# Minibinder against the ChrR cupin-like domain

The chemical problem here is a mixed surface. The target offers greasy strand residues that reward close packing, but polar and charged groups are set among and around them, and its loops expose backbone that can take hydrogen bonds. A binder has to cover the first without burying the second unpaired.

The target is the ChrR cupin-like domain-containing protein from Pseudomonadota; cupins are named for their small, barrel-shaped fold. Whether a mutation strengthens, weakens or preserves binding is judged by computation, as are the structures; nothing here is measured.

Target sequence: MSVSTQLSLPDGLQGPPADIEWTPLREGVVAAWLYRDPDGGPAAAYLRYEPGARVPAHRHPGAEHIIVLAGEQEDEYGRYPSGSVIVNPPGSCHSVLSRTGCLVLIIWAQQVEFLESD

Starting binder, 69 residues: MSELKKKLLELRDKLKKQEYPKELAHFRDYLISQVEKGESPLSDEQLVEIFETLDEAYDFYEKKKKKKQ

Predicted complex (target, then binder):
């Protein structure tokens, strides 16, 4: 179950620098990694969704914190505009849609597991 | 003082001493500033959860640094 709270973004909490490197994560979604355990443990990244982009159902093996910096994303539990902080506790599952596109900062205790069959 | 509040303050003090990538450090400092001013829109429970995630990330990062040395 996703849990969210509306947060007033501080002046200094901006998006990534203009020259940060973006890498594809999946169709319509790119990531700029701040750090990333190659073995699937802790990670943090900015993610950018194009309008209409989706992330299919996935499971959170550890806590995931999403800070919505711009735009909006939604899952089965709600819609989360800019300023939202979303907590996805360990063991939770959801799928994500961003109708408008969005920019988020994500902090993972462990990186996600996709539920779609290969 | 509640157990939850005690844990929040302990985590706050611990996180202040830890080194993070610049953007995460800025986010940490924002949250701590809001707590210290009494202006945080987040509950103590939500703050503890975020601070614990940041602490776990630091612990992992420090263990990797030590193993590389």
């Amino acid at each position: 179950m996703s849990v969210s709270t509306q947060l007033s973004l501080p002046d200094g909490l901006q998006g990534p620098p203009a020259d940060i490197e973006w890498t594809p994560l999946r169709e319509g979604v790119v990531a700029a990694w701040l750090y990333r355990d190659p073995d699937g443990g802790p990670a943090a990244a900015y993610l950018r969704y194009e309008p209409g982009a989706r992330v299919p159902a996935h499971r959170h093996p550890g806590a995931e914190h999403i800070i919505v910096l711009a735009g909006e994303q939604e899952d089965e539990y709600g819609r989360y505009p800019s300023g939202s902080v979303i907590v996805n506790p360990p063991g939770s599952c959801h799928s994500v849609l961003s109708r408008t596109g969005c920019l988020v900062l994500i902090i993972w205790a462990q990186q996600v597991e996709f539920l779609e069959s290969d | 003082m509640s157990e939850l509040k005690k844990k929040l303050l302990e985590l706050r003090d611990k996180l202040k001493k830890q080194e993070y990538p610049k953007e995460l450090a800025h986010f940490r400092d924002y949250l701590i500033s809001q707590v210290e001013k009494g202006e945080s829109p987040l509950s103590d429970e939500q703050l503890v959860e975020i601070f614990e995630t940041l602490d776990e990330a630091y612990d992992f990062y420090e263990k990797k640094k030590k193993k590389k040395q």

On the target, Leu34, Tyr35, Ala44 and Ile107 form much of the greasy surface. His65 adds a polar ring, Asp37 and Asp39 add negative charge, and the loop around Pro10, Gly12 and Leu13 lines one side. The starting binder meets this surface with helix 2, helix 3 and the loop between them. It is the first working design, meaning the best so far, against which each step is compared.

## Helix 3 over Ile107, helix 2 along the Gly12 loop

Step 1 combines threonine 53 to lysine with lysine 64 to phenylalanine, both in helix 3 of the binder. Thr53 packs against the target's Ile107 and Ala109, while Lys64 has no lasting contact. It is this pair that is being evaluated, and the resulting binder is predicted to be a looser binder of the target than the working design, which stays unchanged. The model gives no reliable placement for either new side chain. One plausible factor is the charge that lysine 53 brings to a greasy spot, though the two mutations can't be separated.

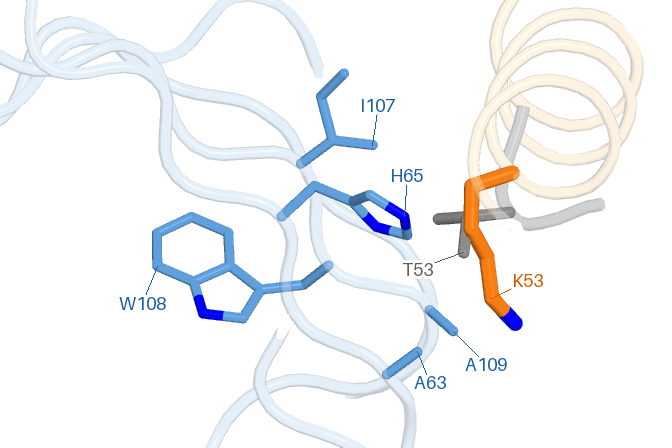
Threonine 53 to lysine, with the old side chain in gray, the new one in orange and the target's Ala63, His65, Ile107, Trp108 and Ala109 in blue. Each close-up shows one of several predicted models, with close polar atoms joined by dashes; the description keeps to bonds found in a majority of the models.

Step 2 combines lysine 17 to asparagine in helix 1 with histidine 26 to alanine in helix 2. Lys17 has no steady partner on the target. His26 packs on the target's Gly12 and Leu13 and hydrogen-bonds to the backbone of Gly12. This double variant, scored against the target: no real change in predicted affinity, so it is not carried forward. Ala26 still touches Gly12 but loses Leu13 and the hydrogen bond, and Asn17 remains without a steady contact. Elsewhere, the binder's Gln46 loses its hydrogen bond to the target's Thr5, and Thr53 loses Ile107. The contacts alone would suggest a cost, and they don't explain why none is predicted.

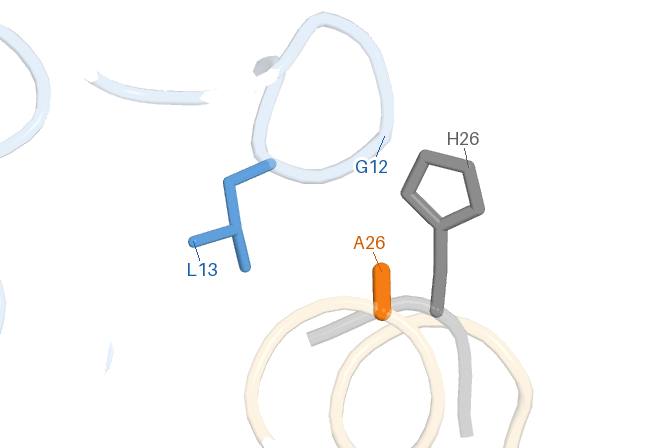
Histidine 26 to alanine, beside the target's Gly12 and Leu13.

Step 3 combines phenylalanine 27 to glycine in helix 2 with phenylalanine 60 to histidine in helix 3. Phe27 packs on the target's Leu13, Ile67 and Ile107; Phe60 packs on the target's Asp37 and Pro42. The two mutations on the binder: predicted binding down vs. the working design, which is kept. No dependable pose shows what the new residues do. Glycine has no side chain to replace the ring of Phe27, which probably contributes, but the share owed to His60 is unknown.

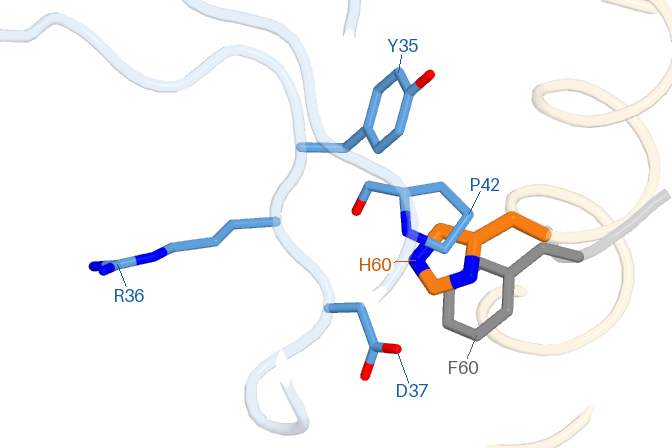
Phenylalanine 60 to histidine, laid onto the earlier design's pose, with the target's Tyr35, Arg36, Asp37 and Pro42.

## Position 23, position 53 and the Asp37 corner

Step 4 combines glutamate 23 to tryptophan in helix 2 with phenylalanine 60 to lysine in helix 3. Glu23 packs on the target's Leu34 and Tyr46, and Phe60 on its Asp37 and Pro42. Applied to this binder, the pair yields what is predicted to be a looser binder of the target, and the working design stands. The new contacts can't be read with confidence. Tryptophan is much larger than glutamate and may not fit at position 23, but the pairing leaves lysine 60 unjudged.

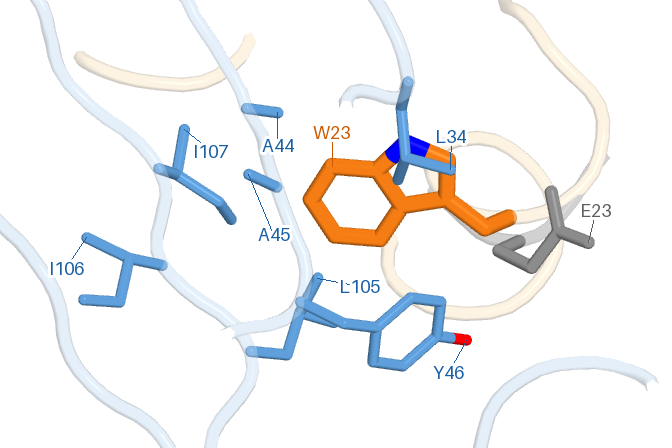
Glutamate 23 to tryptophan, laid onto the earlier design's pose, with the target's Leu34, Ala44, Ala45, Tyr46, Leu105, Ile106 and Ile107.

Step 5 is a single mutation, threonine 53 to serine. In the working design, Thr53 still packs on the target's Ile107 and Ala109. It is this one change that is being evaluated, and the resulting binder is predicted to be looser than the working design, which remains in place. The position of Ser53 is not modelled with confidence. Serine lacks threonine's methyl group, so reduced greasy contact is a possible reason in this version of the binder.

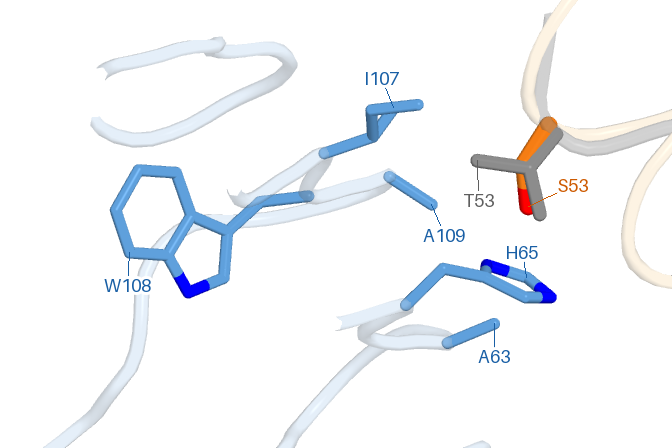
Threonine 53 to serine, with the target's Ala63, His65, Ile107, Trp108 and Ala109.

Step 6 makes three mutations in helix 3: leucine 54 to arginine, glutamate 56 to tyrosine and phenylalanine 60 to aspartate. Leu54 packs on the target's Ile107, Glu56 only grazes Ala109, and Phe60 packs on Asp37 and Pro42. This triple variant, scored against the target: a predicted loss in affinity, and none of it is carried forward. The model settles on no clear arrangement for the new residues. Aspartate 60 would put a negative charge near the target's own Asp37, which may hurt, though any of the three could be responsible.

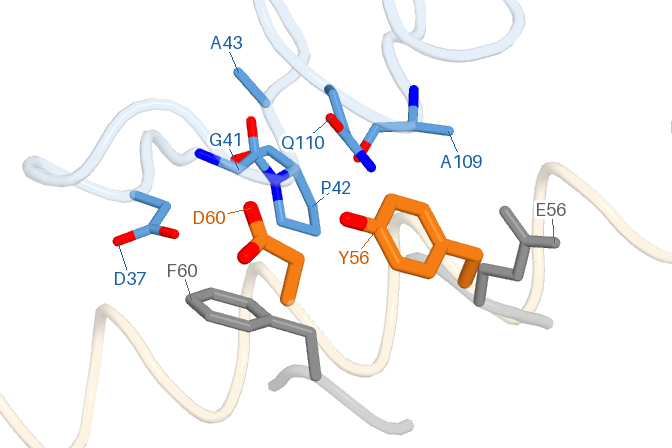
Phenylalanine 60 to aspartate and glutamate 56 to tyrosine, laid onto the earlier design's pose, with the target's Asp37, Gly41, Pro42, Ala43, Ala109 and Gln110.

## Helix 2 beside the Pro10 to Gln14 loop

Step 7 combines glutamate 23 to glutamine with histidine 26 to tyrosine. Glu23 packs on the target's Leu34 and Tyr46; His26 packs on Gly12 and Leu13 and hydrogen-bonds to the backbone of Gly12. The pair on the binder: predicted binding up vs. the working design, so both mutations are carried forward. Gln23 now hydrogen-bonds to the backbone of the target's Gln14 and keeps Tyr46, while Tyr26 keeps Gly12 and Leu13 without the old hydrogen bond. The binder's Leu24 loses Ala44, and Phe27 loses Leu13. The larger ring of tyrosine may suit the loop, but the gain belongs to the pair.

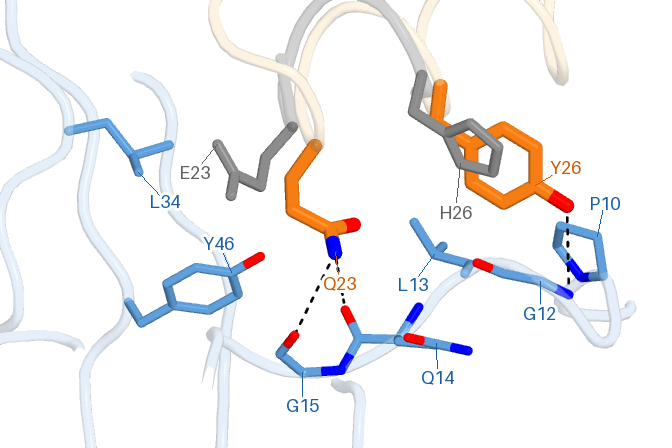
Glutamate 23 to glutamine and histidine 26 to tyrosine, with the target's Pro10, Gly12, Leu13, Gln14, Gly15, Leu34 and Tyr46.

Step 8 is tyrosine 30 to phenylalanine, also in helix 2. Tyr30 packs on the target's Pro10 and hydrogen-bonds to the backbone of Ser8. Applied to this binder, the mutation yields what is predicted to be a tighter binder of the target, and it becomes part of the working design. Phe30 keeps Pro10 and gives up the hydrogen bond, while the binder's Phe27 regains Leu13. The aromatic ring against proline probably matters more here than the hydroxyl group.

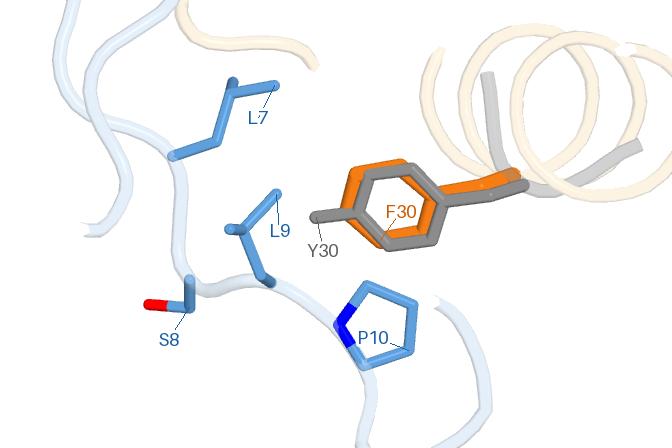
Tyrosine 30 to phenylalanine, with the target's Leu7, Ser8, Leu9 and Pro10.

## Helix 3 and the Leu42 loop across the Tyr35 and His65 surface

Step 9 combines glutamate 49 to serine with alanine 57 to leucine, both in helix 3. Glu49 packs on the target's Ala63 and His65, and Ala57 on its Tyr35. It is the two together that are being evaluated, and the resulting binder is predicted to be a tighter binder than the working design, which it replaces. Ser49 hydrogen-bonds to His65 through both its backbone and its side chain. Leu57 reaches Tyr35, Pro42, Ala43, Ala44 and Ile107. Gln46 gains Val87 and Thr53 gains Trp108, though Phe27 loses Ile107. Leucine's greater greasy bulk likely helps, but serine's part can't be separated from it.

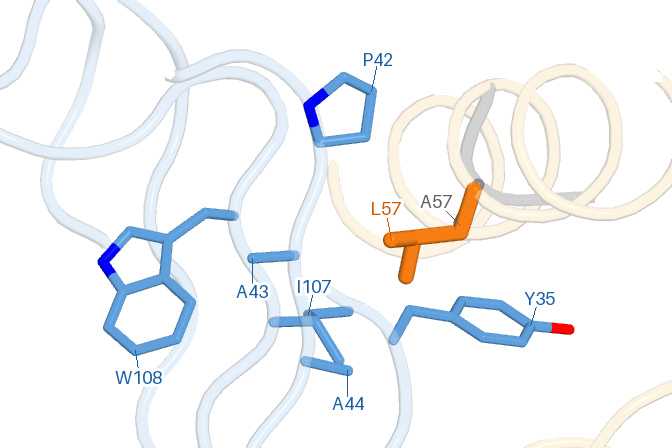
Alanine 57 to leucine, with the target's Tyr35, Pro42, Ala43, Ala44, Ile107 and Trp108.

Step 10 combines phenylalanine 30 to leucine, leucine 42 to tryptophan and glutamate 56 to methionine. Phe30 packs on the target's Leu7 and Pro10. Leu42, in the loop before helix 3, packs on Thr5, Leu7 and Val85. Glu56 makes slight contact with Pro42 and Ala109. This triple variant, scored against the target: a large predicted loss in affinity, and the working design is retained. No new contact can be assigned with confidence. Tryptophan may be too bulky for the place leucine 42 fills, but the loss is shared among three mutations.

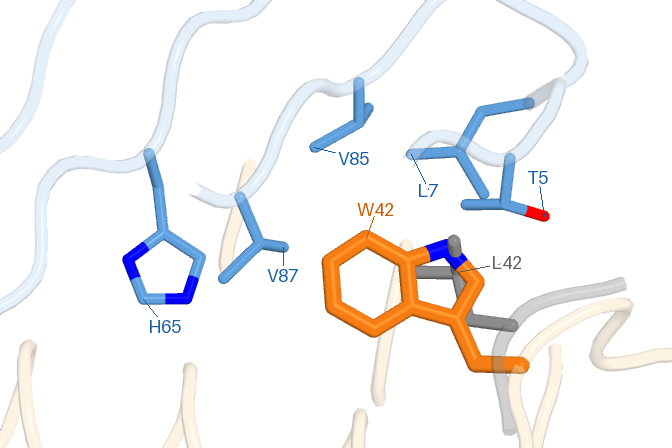
Leucine 42 to tryptophan, with the target's Thr5, Leu7, His65, Val85 and Val87.

Step 11 combines isoleucine 50 to histidine, threonine 53 to glutamate and tyrosine 61 to phenylalanine in helix 3. Ile50 packs on the target's His65. Thr53 hydrogen-bonds to His65 and packs on it, Ile107, Trp108 and Ala109. Tyr61 packs on Tyr35. The three mutations on the binder: predicted binding far down vs. the working design, which is not replaced. The new interface is not resolved well enough to read. A charged glutamate among Ile107, Trp108 and Ala109 is one likely burden, without being a proven sole cause.

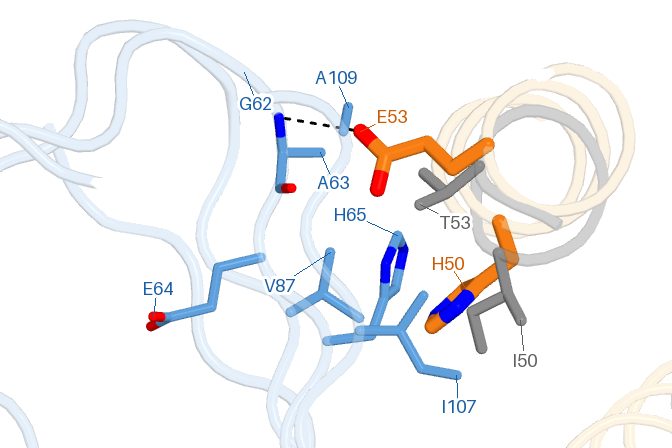
Threonine 53 to glutamate and isoleucine 50 to histidine, with the target's Gly62, Ala63, Glu64, His65, Val87, Ile107 and Ala109.

## Positions 46, 53 and 64 along helix 3

Step 12 is glutamine 46 to aspartate. Gln46 hydrogen-bonds to the target's Thr5 and to the backbone of Val85, and packs on Val87. Applied to this binder, the mutation yields a binder predicted to be equivalent to the working design, and it is not adopted. Asp46 keeps only Val87. The binder's Ser49 loses its backbone hydrogen bond to His65, and Thr53 loses its hydrogen bond to the same residue. Why these losses carry no predicted cost is not evident from the contacts.

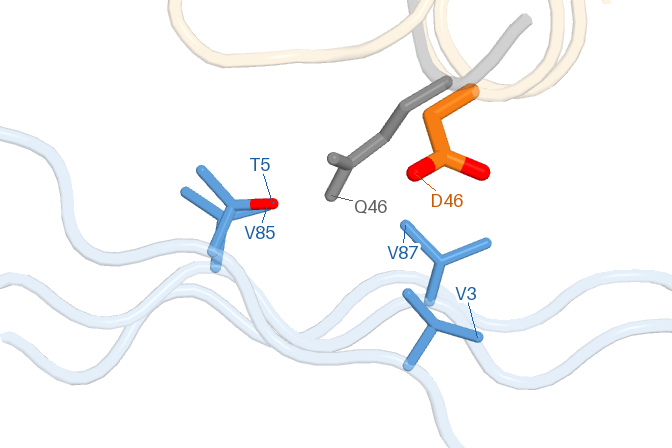
Glutamine 46 to aspartate, with the target's Val3, Thr5, Val85 and Val87.

Step 13 combines phenylalanine 30 to serine with threonine 53 to valine. Phe30 packs on the target's Leu7 and Pro10; Thr53 hydrogen-bonds to His65 and packs on His65, Ile107, Trp108 and Ala109. It is this pair that is being evaluated, and the resulting binder is predicted to be a much looser binder than the working design, which carries on. The model offers no firm view of the new contacts. Serine lacks the ring that covers Pro10, a probable weakness, while valine's effect stays hidden behind it.

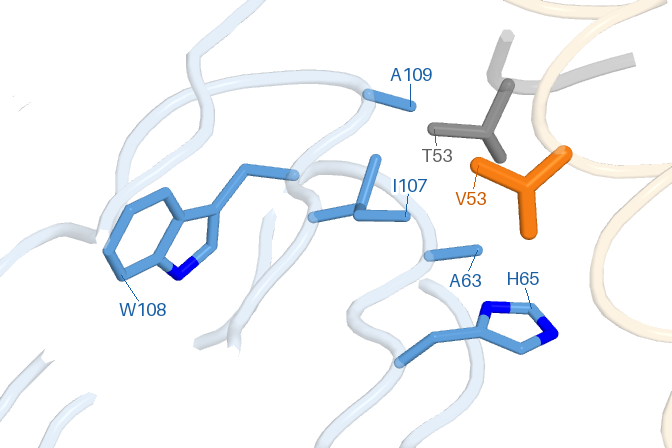
Threonine 53 to valine, with the target's Ala63, His65, Ile107, Trp108 and Ala109.

Step 14 combines glutamine 46 to aspartate, threonine 53 to serine and lysine 64 to aspartate. Gln46 and Thr53 have the contacts described in the two steps above, and Lys64 has no steady partner. This triple variant, scored against the target: a predicted gain in affinity, and all three mutations enter the working design. Asp46 keeps Val87. Ser53 makes only glancing contact with Ala63, His65, Ile107 and Ala109. Asp64 hydrogen-bonds to Tyr35 and packs on it, despite sitting near the like-charged Asp37. Around them, Leu24 gains Ala44 and Ile107 but loses Leu105, Phe27 gains Leu105, Pro21 loses Tyr35, and Ser49 loses its backbone hydrogen bond to His65. The polar link to Tyr35 may help, but the gain can't be assigned to one mutation.

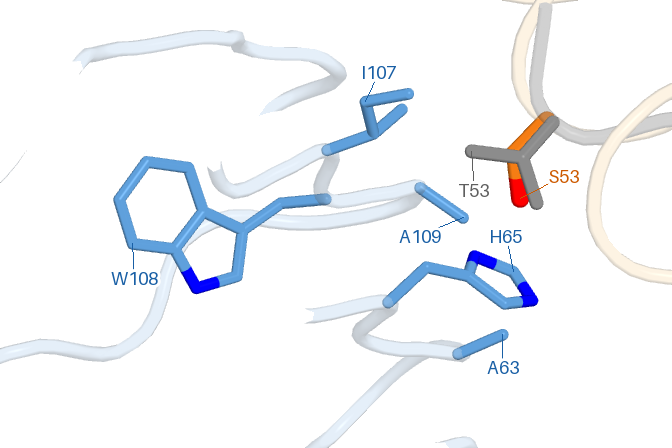
Threonine 53 to serine, with the target's Ala63, His65, Ile107, Trp108 and Ala109.

## Positions 23, 57 and 42 around the greasy surface

Step 15 combines glutamine 23 to leucine with glutamine 34 to phenylalanine, both in helix 2. Gln23 packs on the target's Leu34 and Tyr46, and Gln34 lightly touches Leu7. The pair on the binder: predicted binding far down vs. the working design, which is kept. Yet Leu23 holds Leu34 and Tyr46 and adds Pro17, and Phe34 packs on Leu7. The one listed loss is the binder's Pro41 from Thr5. These contacts do not account for so large a drop, and the two mutations remain entangled.

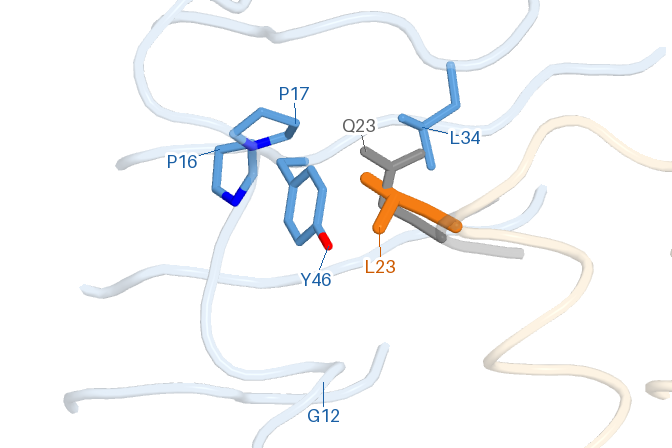
Glutamine 23 to leucine, with the target's Gly12, Pro16, Pro17, Leu34 and Tyr46.

Step 16 is leucine 57 to methionine. Leu57 packs on the target's Tyr35, Pro42 and Ala43. Applied to this binder, the mutation yields a binder predicted to match the working design, so leucine stays. Met57 keeps all three contacts and adds Ala44, while the binder's Glu56 loses Pro42. Both side chains are greasy and similar in size, which plausibly explains the even result.

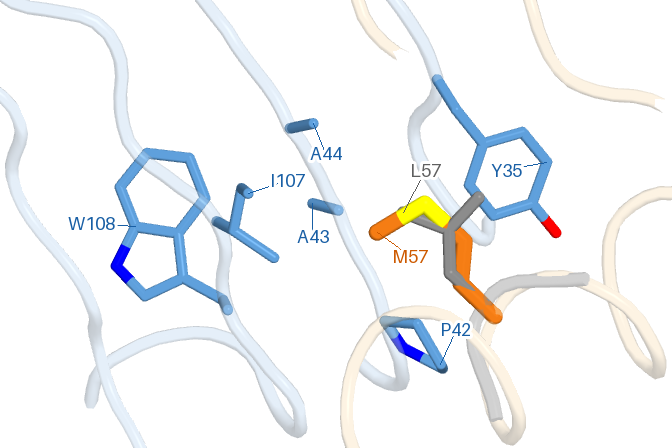
Leucine 57 to methionine, with the target's Tyr35, Pro42, Ala43, Ala44, Ile107 and Trp108.

Step 17 is leucine 42 to phenylalanine. Leu42 packs on the target's Thr5, Leu7 and Val85. It is this mutation alone that is being evaluated, and the resulting binder is predicted to be a far looser binder than the working design, which keeps its leucine. Phe42 touches the same three residues, but the binder's Gln23 loses Leu34, and Phe27 loses Leu13 and Leu105. The larger ring may push the rest of the binder out of its best fit.

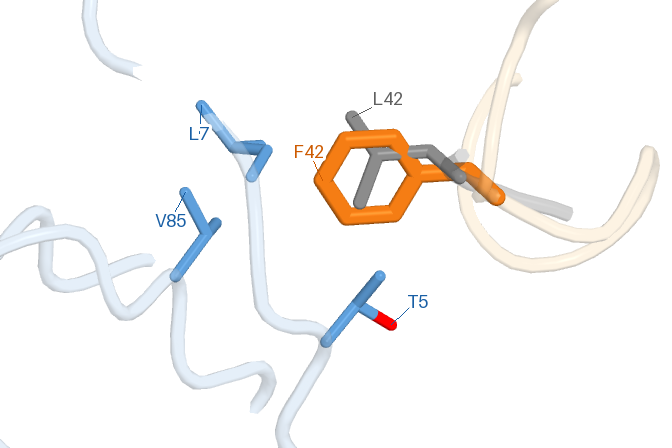
Leucine 42 to phenylalanine, with the target's Thr5, Leu7 and Val85.

## Position 30 at Pro10, positions 56 and 60 at the Asp37 corner

Step 18 is phenylalanine 30 to tyrosine, which restores the starting residue in a changed binder. Phe30 packs on the target's Pro10. This variant, scored against the target: no meaningful change in predicted affinity, and phenylalanine is retained. Tyr30 packs on Leu7 and Pro10 and hydrogen-bonds to the backbone of Ser8, while the binder's Phe27 loses Leu105. Both residues keep an aromatic ring on Pro10, which may be what counts most.

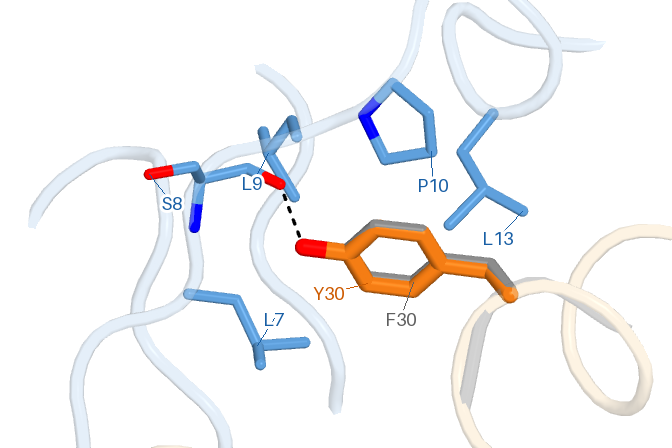
Phenylalanine 30 to tyrosine, with the target's Leu7, Ser8, Leu9, Pro10 and Leu13.

Step 19 combines glutamate 56 to methionine with phenylalanine 60 to lysine. Glu56 packs on the target's Pro42, and Phe60 on its Tyr35, Asp37 and Pro42. The two mutations on the binder: predicted binding up vs. the working design, and both are taken in. Met56 now packs on Ala109. Lys60 keeps all three of phenylalanine's contacts, forms salt bridges with Asp37 and Asp39, and hydrogen-bonds to Tyr35 through its backbone. Ser49 regains its backbone hydrogen bond to His65, and Ser53 packs on Ala109. Lysine's positive charge suits the two aspartates, though methionine may share the credit.

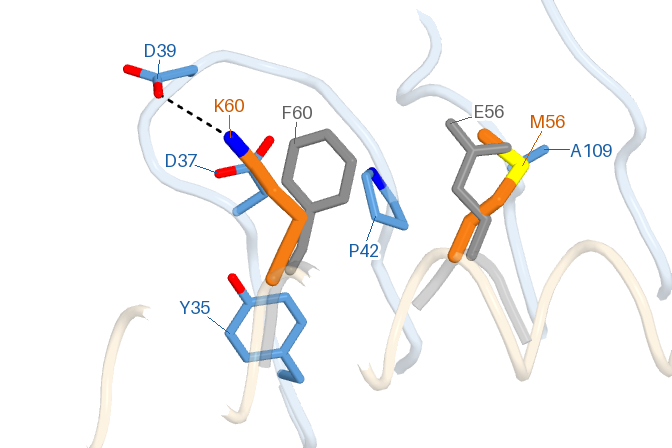
Phenylalanine 60 to lysine and glutamate 56 to methionine, with the target's Tyr35, Asp37, Asp39, Pro42 and Ala109.

## The best design

The binder from step 19 is the best overall, and it is predicted to bind far more tightly than the starting design. It differs from the start at positions 23, 26, 30, 46, 49, 53, 56, 57, 60 and 64.

Final binder: MSELKKKLLELRDKLKKQEYPKQLAYFRDFLISQVEKGESPLSDEDLVSIFESLDMLYDKYEKDKKKKQ

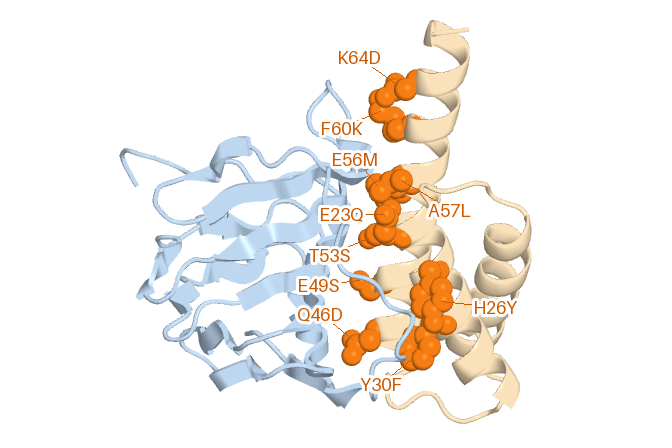
The whole final complex, with the target in pale blue, the binder in pale orange and the side chains that differ from the start as orange spheres.

## What this target wants from a binder

The predictions favor a greasy center with polar groups placed at its edges. In helix 2, Leu24 and Phe27 cover the target's Leu34, Ile107 and neighboring residues. Leu24 is never varied, and Phe27 is replaced only alongside another mutation, so their importance is inferred mostly from their contacts. Position 30 favors an aromatic ring on Pro10: phenylalanine gains over tyrosine in one context and equals it in another, while leucine and serine appear only in combinations that fare far worse.

Position 42 favors leucine. Phenylalanine alone is predicted to be very costly there, even with the same direct contacts, so touching the right residues is not enough. Position 57 favors a mid-sized greasy side chain, with leucine and methionine about equal; the advantage over alanine is seen only together with serine 49. That serine offers hydrogen bonds to the target's His65.

At the Asp37 corner, lysine 60 is favored in the final context, where it can pair with Asp37 and Asp39. The same lysine fares worse earlier beside tryptophan 23, so its value may depend on its surroundings. Aspartate 64 can reach Tyr35, but its separate contribution is unknown. At position 23, glutamine sits in the improved designs, while tryptophan and leucine appear only in losing pairs. Tyrosine 26 is favored together with that glutamine.

Position 53 calls for the most caution. Serine is worse than threonine on its own in the starting binder, yet belongs to a later combination that improves. Lysine, glutamate and valine there all appear in losing combinations. The predictions therefore advise against placing charge over Ile107 and Ala109, against oversized rings at position 42, and against giving up the ring at position 30. They also favor testing a mutation again, and alone, once the residues around it have changed.